An antibody Fv against a bacterial FHA domain

The target was a bacterial FHA domain-containing protein: MWTLVVRKSPSLRAGAAFSFSTGAHALAGRAPETDIHLDDTFVSSKHALFEATPAGLQVEDLRSTNGTQVNGADISGARVLLPGDRVEIGDTVFEVEVR

The starting binder was an antibody Fv: VH: EVKLHQSGAELVNPGASVKISCKAPGYNFTNESFEWVKQRPGHGLEWIGEIYLGNGATNYNEKFKDKATFTADTSSNTAYMQLSSLTSDDSAVYYCAKGKLRYWGQGTTVTVSS VL: DIELTQSPSSMYASLGERVTITCKASQDISIIFNWFQQKPGKSPKTLIYHIDNLGDGVPSRFSGSGSGQDYSLIISSLEFEDMGIYYCLQKYGLDWTFGGGTKLELK

The two are predicted to dock like this:
């Protein structure tokens, strides 16, 4: 089961986890209706979409103002993640695990 | 802008197989998928399935899982779809696409003779 | 399976007219909801992705909206080049569904 673990965040507890079975998805953003709510002024209302695909966990940047980084590099569109990858959205850092 | 180039038109006999290629030159996305779509006159668009180039993982529409087989060559950034046991219902234009149908190939017409 | 009921199946409209095409899902769906345009003899082209984001190079007269089960494509002022067939698409998990299409012709 693919898992995002918070490593640091201004609004989420370090060690908080979000788990995905295949086909699951979560919208990350500042808007209160998002699945992964990030109370962070550097985060767009609908910032990024996580999706558990047949190839693994994927993140897609939704044309956010400040971008989405994987291992320190901006992504353009969608990126399939590997265990140990770090995803940055605003000041929040997730690490990808398989549990 | 990603440009997808598909193989040429095919005229084939019933019961035969055909293999369509789809190449995305100039850009290498080992972590991206290719998607396949069927269009028959009067039947609109049907999603056939997808293949991820990096690990070869596939996801088929159940309607097509016994009809279509996806393969890929990551070194050439090329996806393939084989259609088997062809009937007249398989006569259609077949599109490849990329980025959750954001970029489309030019289409490949397959005609199954009677 | 999730069904998309697209309406109308065909229509005529005049230049400059506001055109609305709708798509109704059989259940609530995700933000992955797109609109495509297909001109005669051409491949489909992405107009709108993720409900309301304009595709690359798509004129601002196109817009999308919707939530839950109800989604719309709007052309604020119809142009000659807008003739063709329009399709909606949803993706929910591993389930991908096209609407039946809307043929748009000039009156």
């Amino acid at each position: 089961m693919w898992t995002l673990v918070v490593r640091k965040s201004p609004s989420l507890r370090a060690g908080a986890a979000f788990s995905f079975s295949t086909g699951a998805h979560a919208l990350a953003g500042r808007a209160p209706e998002t699945d992964i709510h990030l109370d962070d002024t550097f985060v767009s209302s609908k910032h990024a979409l996580f999706e558990a695909t047949p190839a693994g966990l994927q993140v897609e940047d939704l044309r956010s103002t400040n971008g989405t980084q994987v291992n320190g590099a901006d992504i353009s569109g969608a990126r399939v993640l590997l265990p140990g990858d770090r995803v940055e959205i605003g000041d929040t850092v997730f690490e990808v695990e398989v549990r | 802008e990603v440009k997808l180039h598909q193989s040429g038109a095919e005229l084939v006999n019933p019961g035969a197989s055909v293999k369509i290629s789809c190449k995305a030159p100039g850009y290498n996305f080992t972590n991206e998928s290719f998607e396949w779509v069927k269009q028959r006159p009067g039947h609109g668009l049907e999603w056939i399935g997808e293949i991820y180039l990096g690990n070869g993982a596939t996801n088929y529409n159940e309607k097509f899982k016994d009809k279509a087989t996806f393969t890929a060559d990551t070194s050439s950034n090329t996806a393939y779809m084989q259609l088997s046991s062809l009937t007249s219902d398989d006569s259609a234009v077949y599109y490849c696409a990329k980025g959750k149908l954001r970029y489309w190939g030019q289409g490949t017409t397959v005609t199954v003779s009677s | 399976d999730i069904e998309l009921t697209q309406s109308p199946s065909s229509m005529y409209a005049s230049l400059g007219e506001r055109v609305t095409i709708t798509c109704k899902a059989s259940q609530d769906i995700s933000i992955i909801f797109n609109w495509f345009q297909q001109k005669p003899g051409k491949s489909p082209k992405t107009l709108i992705y993720h409900i309301d984001n304009l595709g690359d190079g798509v004129p601002s007269r196109f817009s999308g909206s919707g939530s839950g089960q109800d989604y719309s494509l709007i052309i604020s002022s119809l142009e000659f080049e807008d003739m063709g067939i329009y399709y909606c698409l949803q993706k929910y998990g591993l389930d991908w569904t096209f609407g039946g299409g809307t043929k748009l012709e000039l009156k």

Binder residues are marked HC (heavy chain) or LC (light chain) and numbered sequentially along each chain, not by an antibody scheme. Binding was never measured, and all structures and outcomes here are computed predictions.

The site lay across the target's strands and adjoining loops. The heavy chain met target T53, P54, A55 and V80, while the light chain covered target H25, L27, L49, L62 and R63. Between these regions lay a polar patch formed by target E51, Q58 and E60.

The first step was HC K100S, in CDR-H3, where the lysine formed salt bridges with target E51 and E60 and a hydrogen bond with Q58. Engineered into the starting design, the change roughly preserved predicted binding, and it was not kept. Serine made no lasting contact, but LC S30 gained a hydrogen bond to target H25. The salt bridges may have barely repaid the cost of stripping water from their charges.

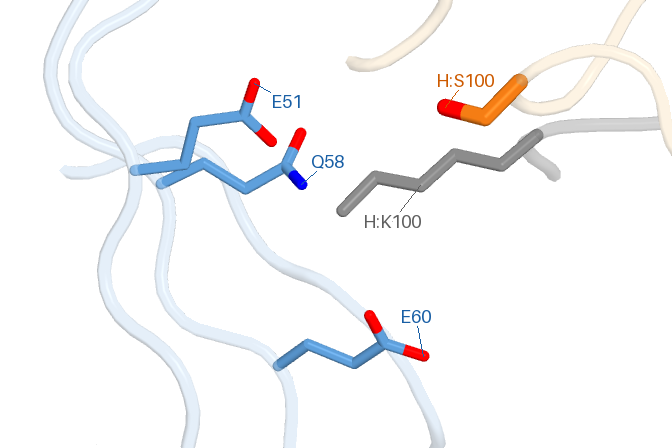
HC K100S beside target E51, Q58 and E60, with the old side chain gray, the new one orange and target residues blue. Throughout, dashed lines are the polar contacts of just the one model drawn; the text counts only contacts that most of the models share.

HC Y52Q replaced a CDR-H2 tyrosine that rested against target T53, P54 and A55. Following this change, the complex showed greatly impaired predicted binding. No reliable pose emerged, but glutamine plausibly lacked the broad, flat surface with which an aromatic ring covers a proline.

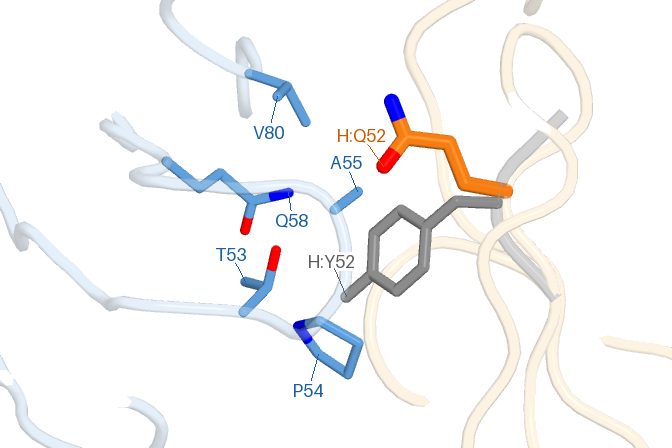
HC Y52Q overlaid on the earlier pose, near target T53, P54 and A55.

HC Y52E put an acid in place of the same ring. For predicted binding, it was strongly detrimental. The binder again could not be placed with confidence. Since neutral glutamine had also fared badly, loss of the tyrosine seemed a likelier cause than the added charge.

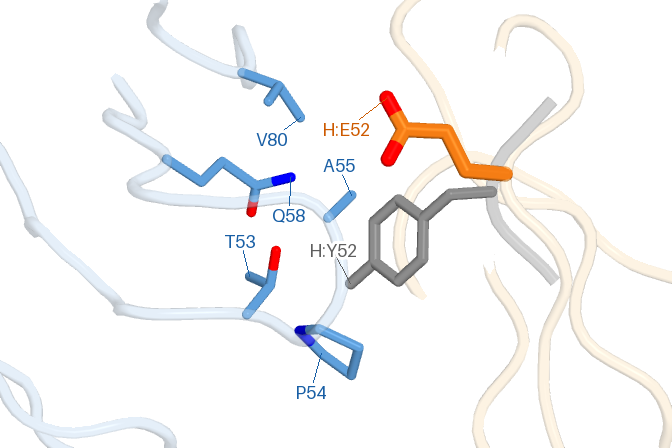
HC Y52E overlaid on the earlier pose, near target T53, P54 and A55.

HC R102A + LC N53M changed a CDR-H3 arginine lying close to target R63 and a CDR-L2 asparagine with no stable partner. Engineered into the starting design, the pair tightened predicted binding and gave the best design so far. Alanine stayed clear of the target, methionine lay against target L62 and R63, and LC H50 gained a hydrogen bond to target E60. Relief of charge repulsion, added nonpolar contact or both could have been responsible.

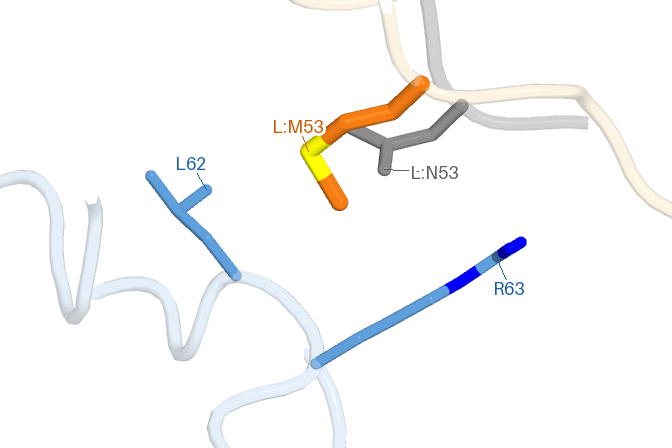
LC N53M beside target L62 and R63.

The next step was HC Y52H + HC K100R + LC L94S. The tyrosine covered the loop around target P54, the lysine paired with target E51 and E60, and the CDR-L3 leucine touched target T22, G23 and P54. Following these changes, modelled binding was severely impaired. There was no dependable pose to inspect, though shrinking both side chains next to target P54 may have contributed.

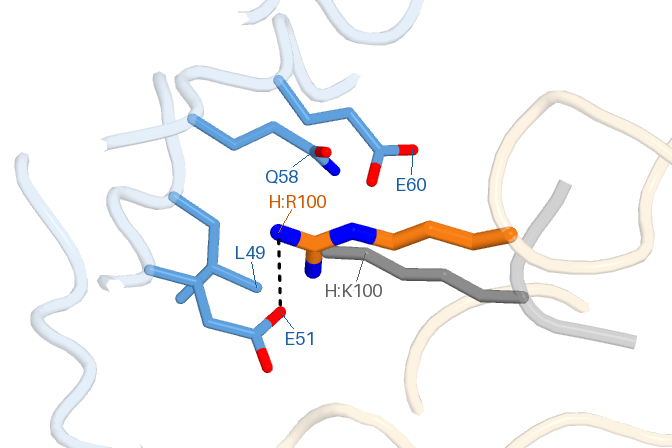
HC K100R near target E51, Q58 and E60.

HC E32Y + HC G54I + HC K100Y replaced the same lysine, along with a CDR-H1 glutamate and a CDR-H2 glycine that had no persistent contacts. For predicted binding, the combination was highly beneficial, and it was carried forward. HC Y32 hydrogen-bonded to target E60 and lay against G77 and A78, HC I54 reached target V80, and HC Y100 hydrogen-bonded to target E51 and Q58. Tyrosine can satisfy a carboxylate while covering nearby surface, and removing an acid near target E60 may also have helped. No single change could be credited.

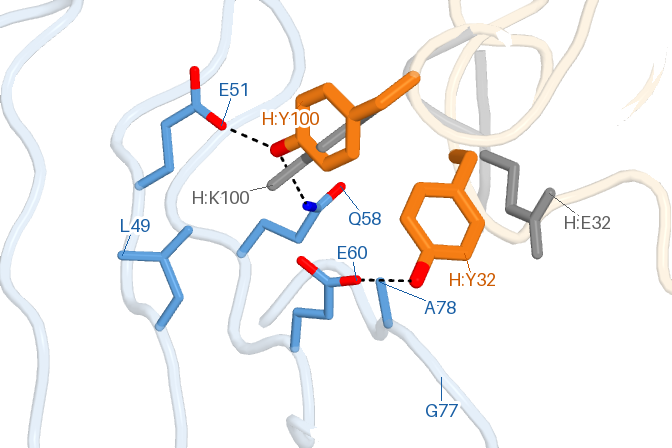
HC K100Y and HC E32Y with target E51, Q58, E60, G77 and A78.

HC Y100R + LC D56S + LC G93E altered the tyrosine bonded to target E51 and Q58, an aspartate paired with target R63, and a glycine that grazed target G23 and E51. Built into the best design so far, these changes greatly loosened predicted binding. Arginine bridged target E51 and E60, but HC Y32 lost its hold on that E60, serine gave up the salt bridge to target R63, and glutamate added little. The new ion pairs apparently did not cover the losses.

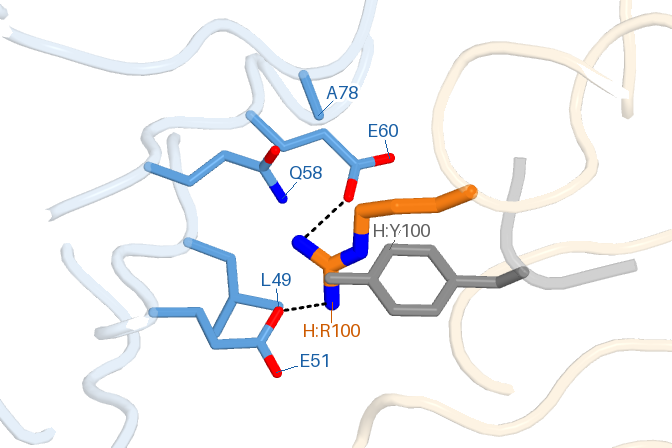
HC Y100R with target E51, Q58, E60 and A78.

HC Y52S + LC I31H + LC Y49L replaced the ring on target P54, a CDR-L1 isoleucine against target L27, K46 and L49, and a framework tyrosine hydrogen-bonded to target R63. Afterward, the complex showed much poorer predicted binding. Histidine kept contact with target L27 and bonded to D35, but serine only brushed target A55 and leucine made no steady contact. Losing aromatic cover at both ends of the site probably outweighed the gains.

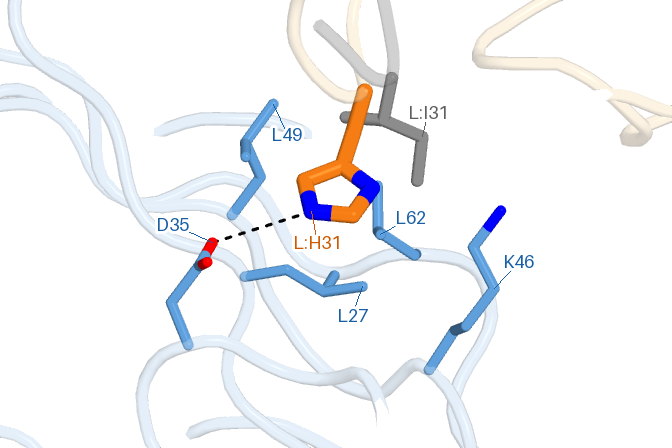
LC I31H with target L27, D35, K46 and L49.

HC N55W + HC Y100S removed a CDR-H2 asparagine hydrogen-bonded to the backbone of target A55, and the tyrosine at the polar patch. For computed binding, the pair was very detrimental. The pose was uncertain, so the cause remained open. Tryptophan may have been too bulky for the loop, and serine too short to reach target E51 and Q58.

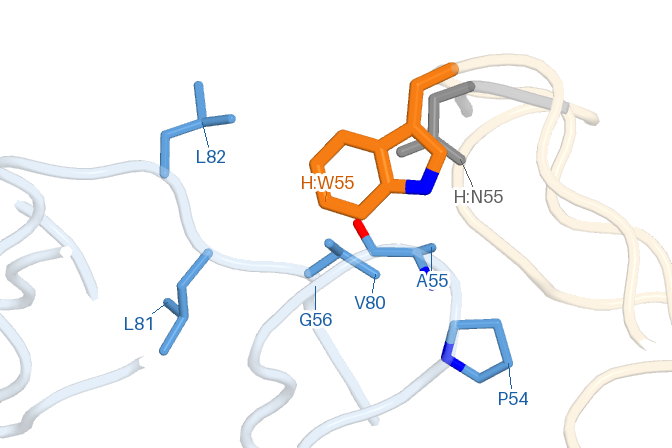
HC N55W overlaid on the earlier pose, near target P54, A55 and V80.

HC N55G + HC Y100R exchanged the same hydrogen-bonding residues for glycine and arginine. Introduced into the best design so far, they sharply loosened predicted binding. Glycine lost touch with target A55, and although arginine paired with target E51, HC Y32 and HC I54 let go of target E60 and V80, respectively. Both losses had accompanied HC Y100R before, suggesting that arginine unsettled its neighbors.

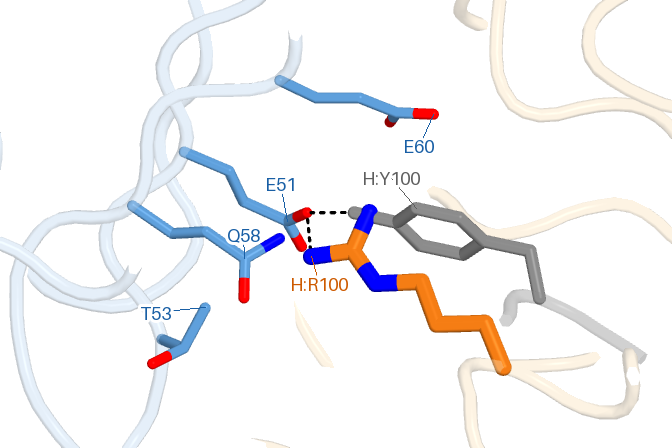
HC Y100R with target E51, T53, Q58 and E60.

HC Y52F + LC G55Q + LC L94N took the hydroxyl off the ring on target P54, enlarged a glycine at the edge of target R63, and replaced the leucine on target T22 and P54. Following this step, predicted binding was greatly impaired. Phenylalanine kept the ring's contacts and glutamine remained peripheral, but asparagine lost the leucine's contacts and HC Y32 parted from target E60. Those losses were plausible causes, though a role for the hydroxyl could not be excluded.

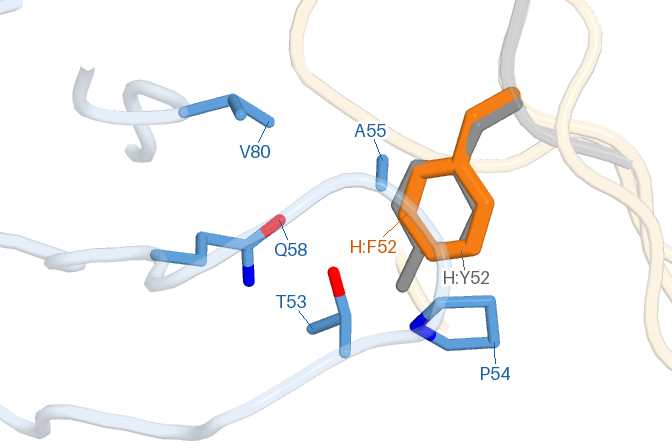
HC Y52F with target T53, P54 and A55.

LC I32L changed a CDR-L1 isoleucine resting on target L49 into its isomer. For predicted binding, it was beneficial, and the variant became the best design so far. Leucine lay against target H25 instead, while LC Y92 left that residue and LC S30 hydrogen-bonded to it. LC H50 gained a backbone hydrogen bond with target K46, and HC Y100 settled against target E60. Moving the side chain's branch point probably let the surrounding surfaces fit more closely.

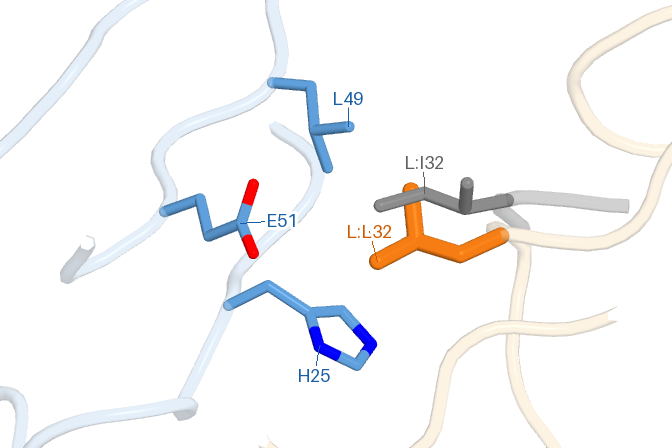
LC I32L with target H25, L49 and E51.

HC Y32W + HC Y52V + LC L32I reversed that change and replaced two tyrosines. HC Y32 by then lay on target G77 and A78, bonded to the latter's backbone, while HC Y52 still covered target P54. Engineered together, the changes greatly weakened predicted binding and left no trustworthy pose. The reversal presumably surrendered its earlier gain, and neither valine nor tryptophan may have fitted where tyrosine had.

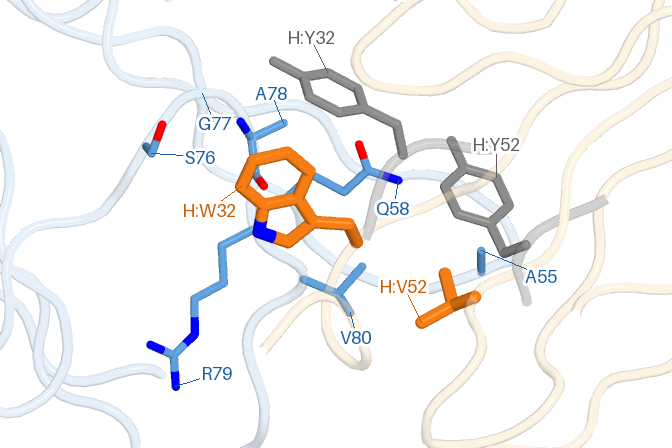
HC Y52V and HC Y32W near target A55, G77, A78 and V80.

HC N31Q + HC N55S + HC Y100W altered the asparagine against target A78 and R79, the asparagine bonded to target A55, and the tyrosine on the polar patch. Following these changes, the complex showed far weaker modelled binding. Its geometry could not be established. Although each swap stayed within a chemical family, hydrogen bonds depend on reach and angle, which may have been lost.

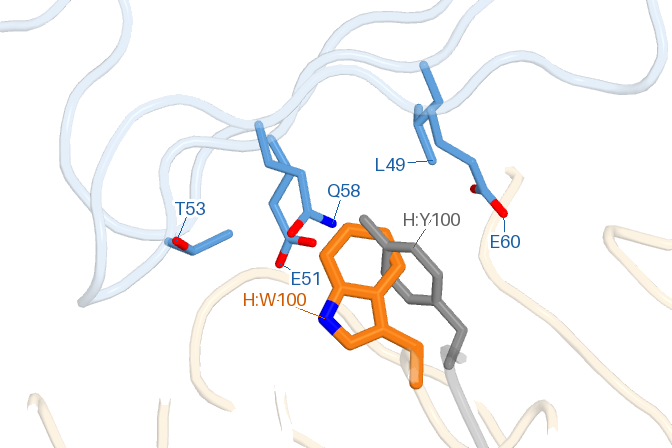
HC Y100W overlaid on the earlier pose, near target E51, Q58 and E60.

HC N55S + LC D52F replaced the asparagine bonded to target A55 and a CDR-L2 aspartate salt-bridged to target K46. For predicted binding, the pair was strongly detrimental. Serine scarcely reached target A55, HC A57 lost contact with it, and HC I54 left target V80. Phenylalanine lay against target K46 but could not balance its charge. Either lost polar interaction might have accounted for the decline.

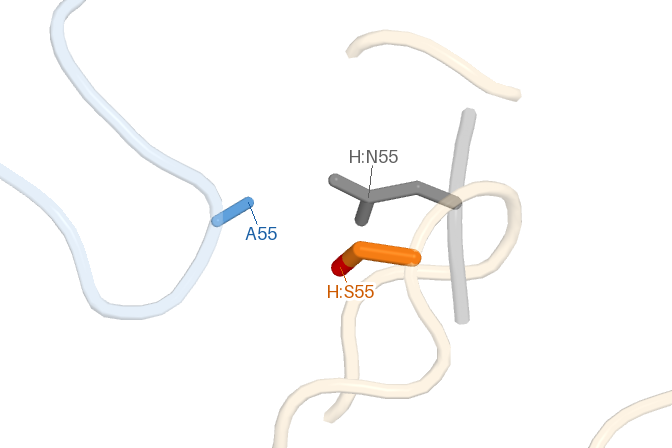
HC N55S beside target A55.

HC Y52V + LC S30Y + LC Y49N changed the ring on target P54, the serine bonded to target H25 and the tyrosine bonded to target R63. Placed in the best design so far, they greatly loosened predicted binding. The pose shifted, with valine on target V80, the new tyrosine touching target H25 and bonding to D35, and the new asparagine unpartnered. HC N55 lost its bond to target A55, suggesting that the original rings had helped hold the binder in register.

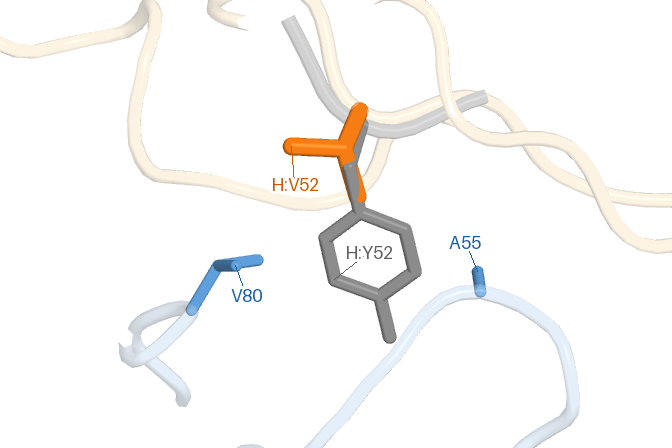
HC Y52V near target A55 and V80, with the old binder overlaid on the new pose.

The best design overall carried HC E32Y + HC G54I + HC K100Y + HC R102A + LC I32L + LC N53M. Its interface was modelled with confidence, and it was predicted to bind far better than the starting Fv.

Its sequence was: VH: EVKLHQSGAELVNPGASVKISCKAPGYNFTNYSFEWVKQRPGHGLEWIGEIYLINGATNYNEKFKDKATFTADTSSNTAYMQLSSLTSDDSAVYYCAKGYLAYWGQGTTVTVSS VL: DIELTQSPSSMYASLGERVTITCKASQDISILFNWFQQKPGKSPKTLIYHIDMLGDGVPSRFSGSGSGQDYSLIISSLEFEDMGIYYCLQKYGLDWTFGGGTKLELK

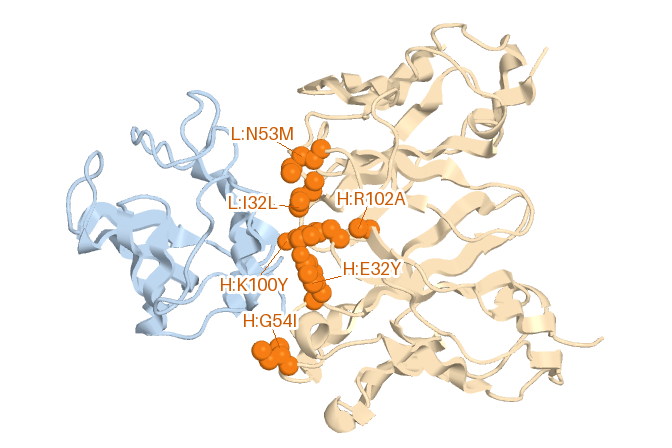
The final complex, with the target pale blue, the binder pale orange and side chains that differ from the start as orange spheres.

The predictions favored a binder with tyrosine at HC 52 to cover target T53, P54 and A55, and asparagine at HC 55 to bond to that loop's backbone. At the polar patch, they favored a neutral, hydrogen-bonding tyrosine at HC 100, as part of a set with tyrosine at HC 32 on target G77 and A78 and isoleucine at HC 54 on target V80. On the light chain, the preferred design placed nonpolar side chains at LC 31, 32, 53 and 94, with leucine outperforming isoleucine at LC 32. It surrounded target R63 with LC Y49, LC M53 and LC D56, and kept salt bridges from LC D52 to target K46 and from LC K91 to target E51.

The clearest thing to avoid was a polar, nonaromatic residue at HC 52. On evidence from combined changes only, the predictions also disfavored a positive charge near target R63, arginine at HC 100, and replacement of HC N55, LC Y49 or LC L94. Acidic as the center of the site was, close packing and well-placed hydrogen bonds appeared to serve predicted binding better than added positive charge.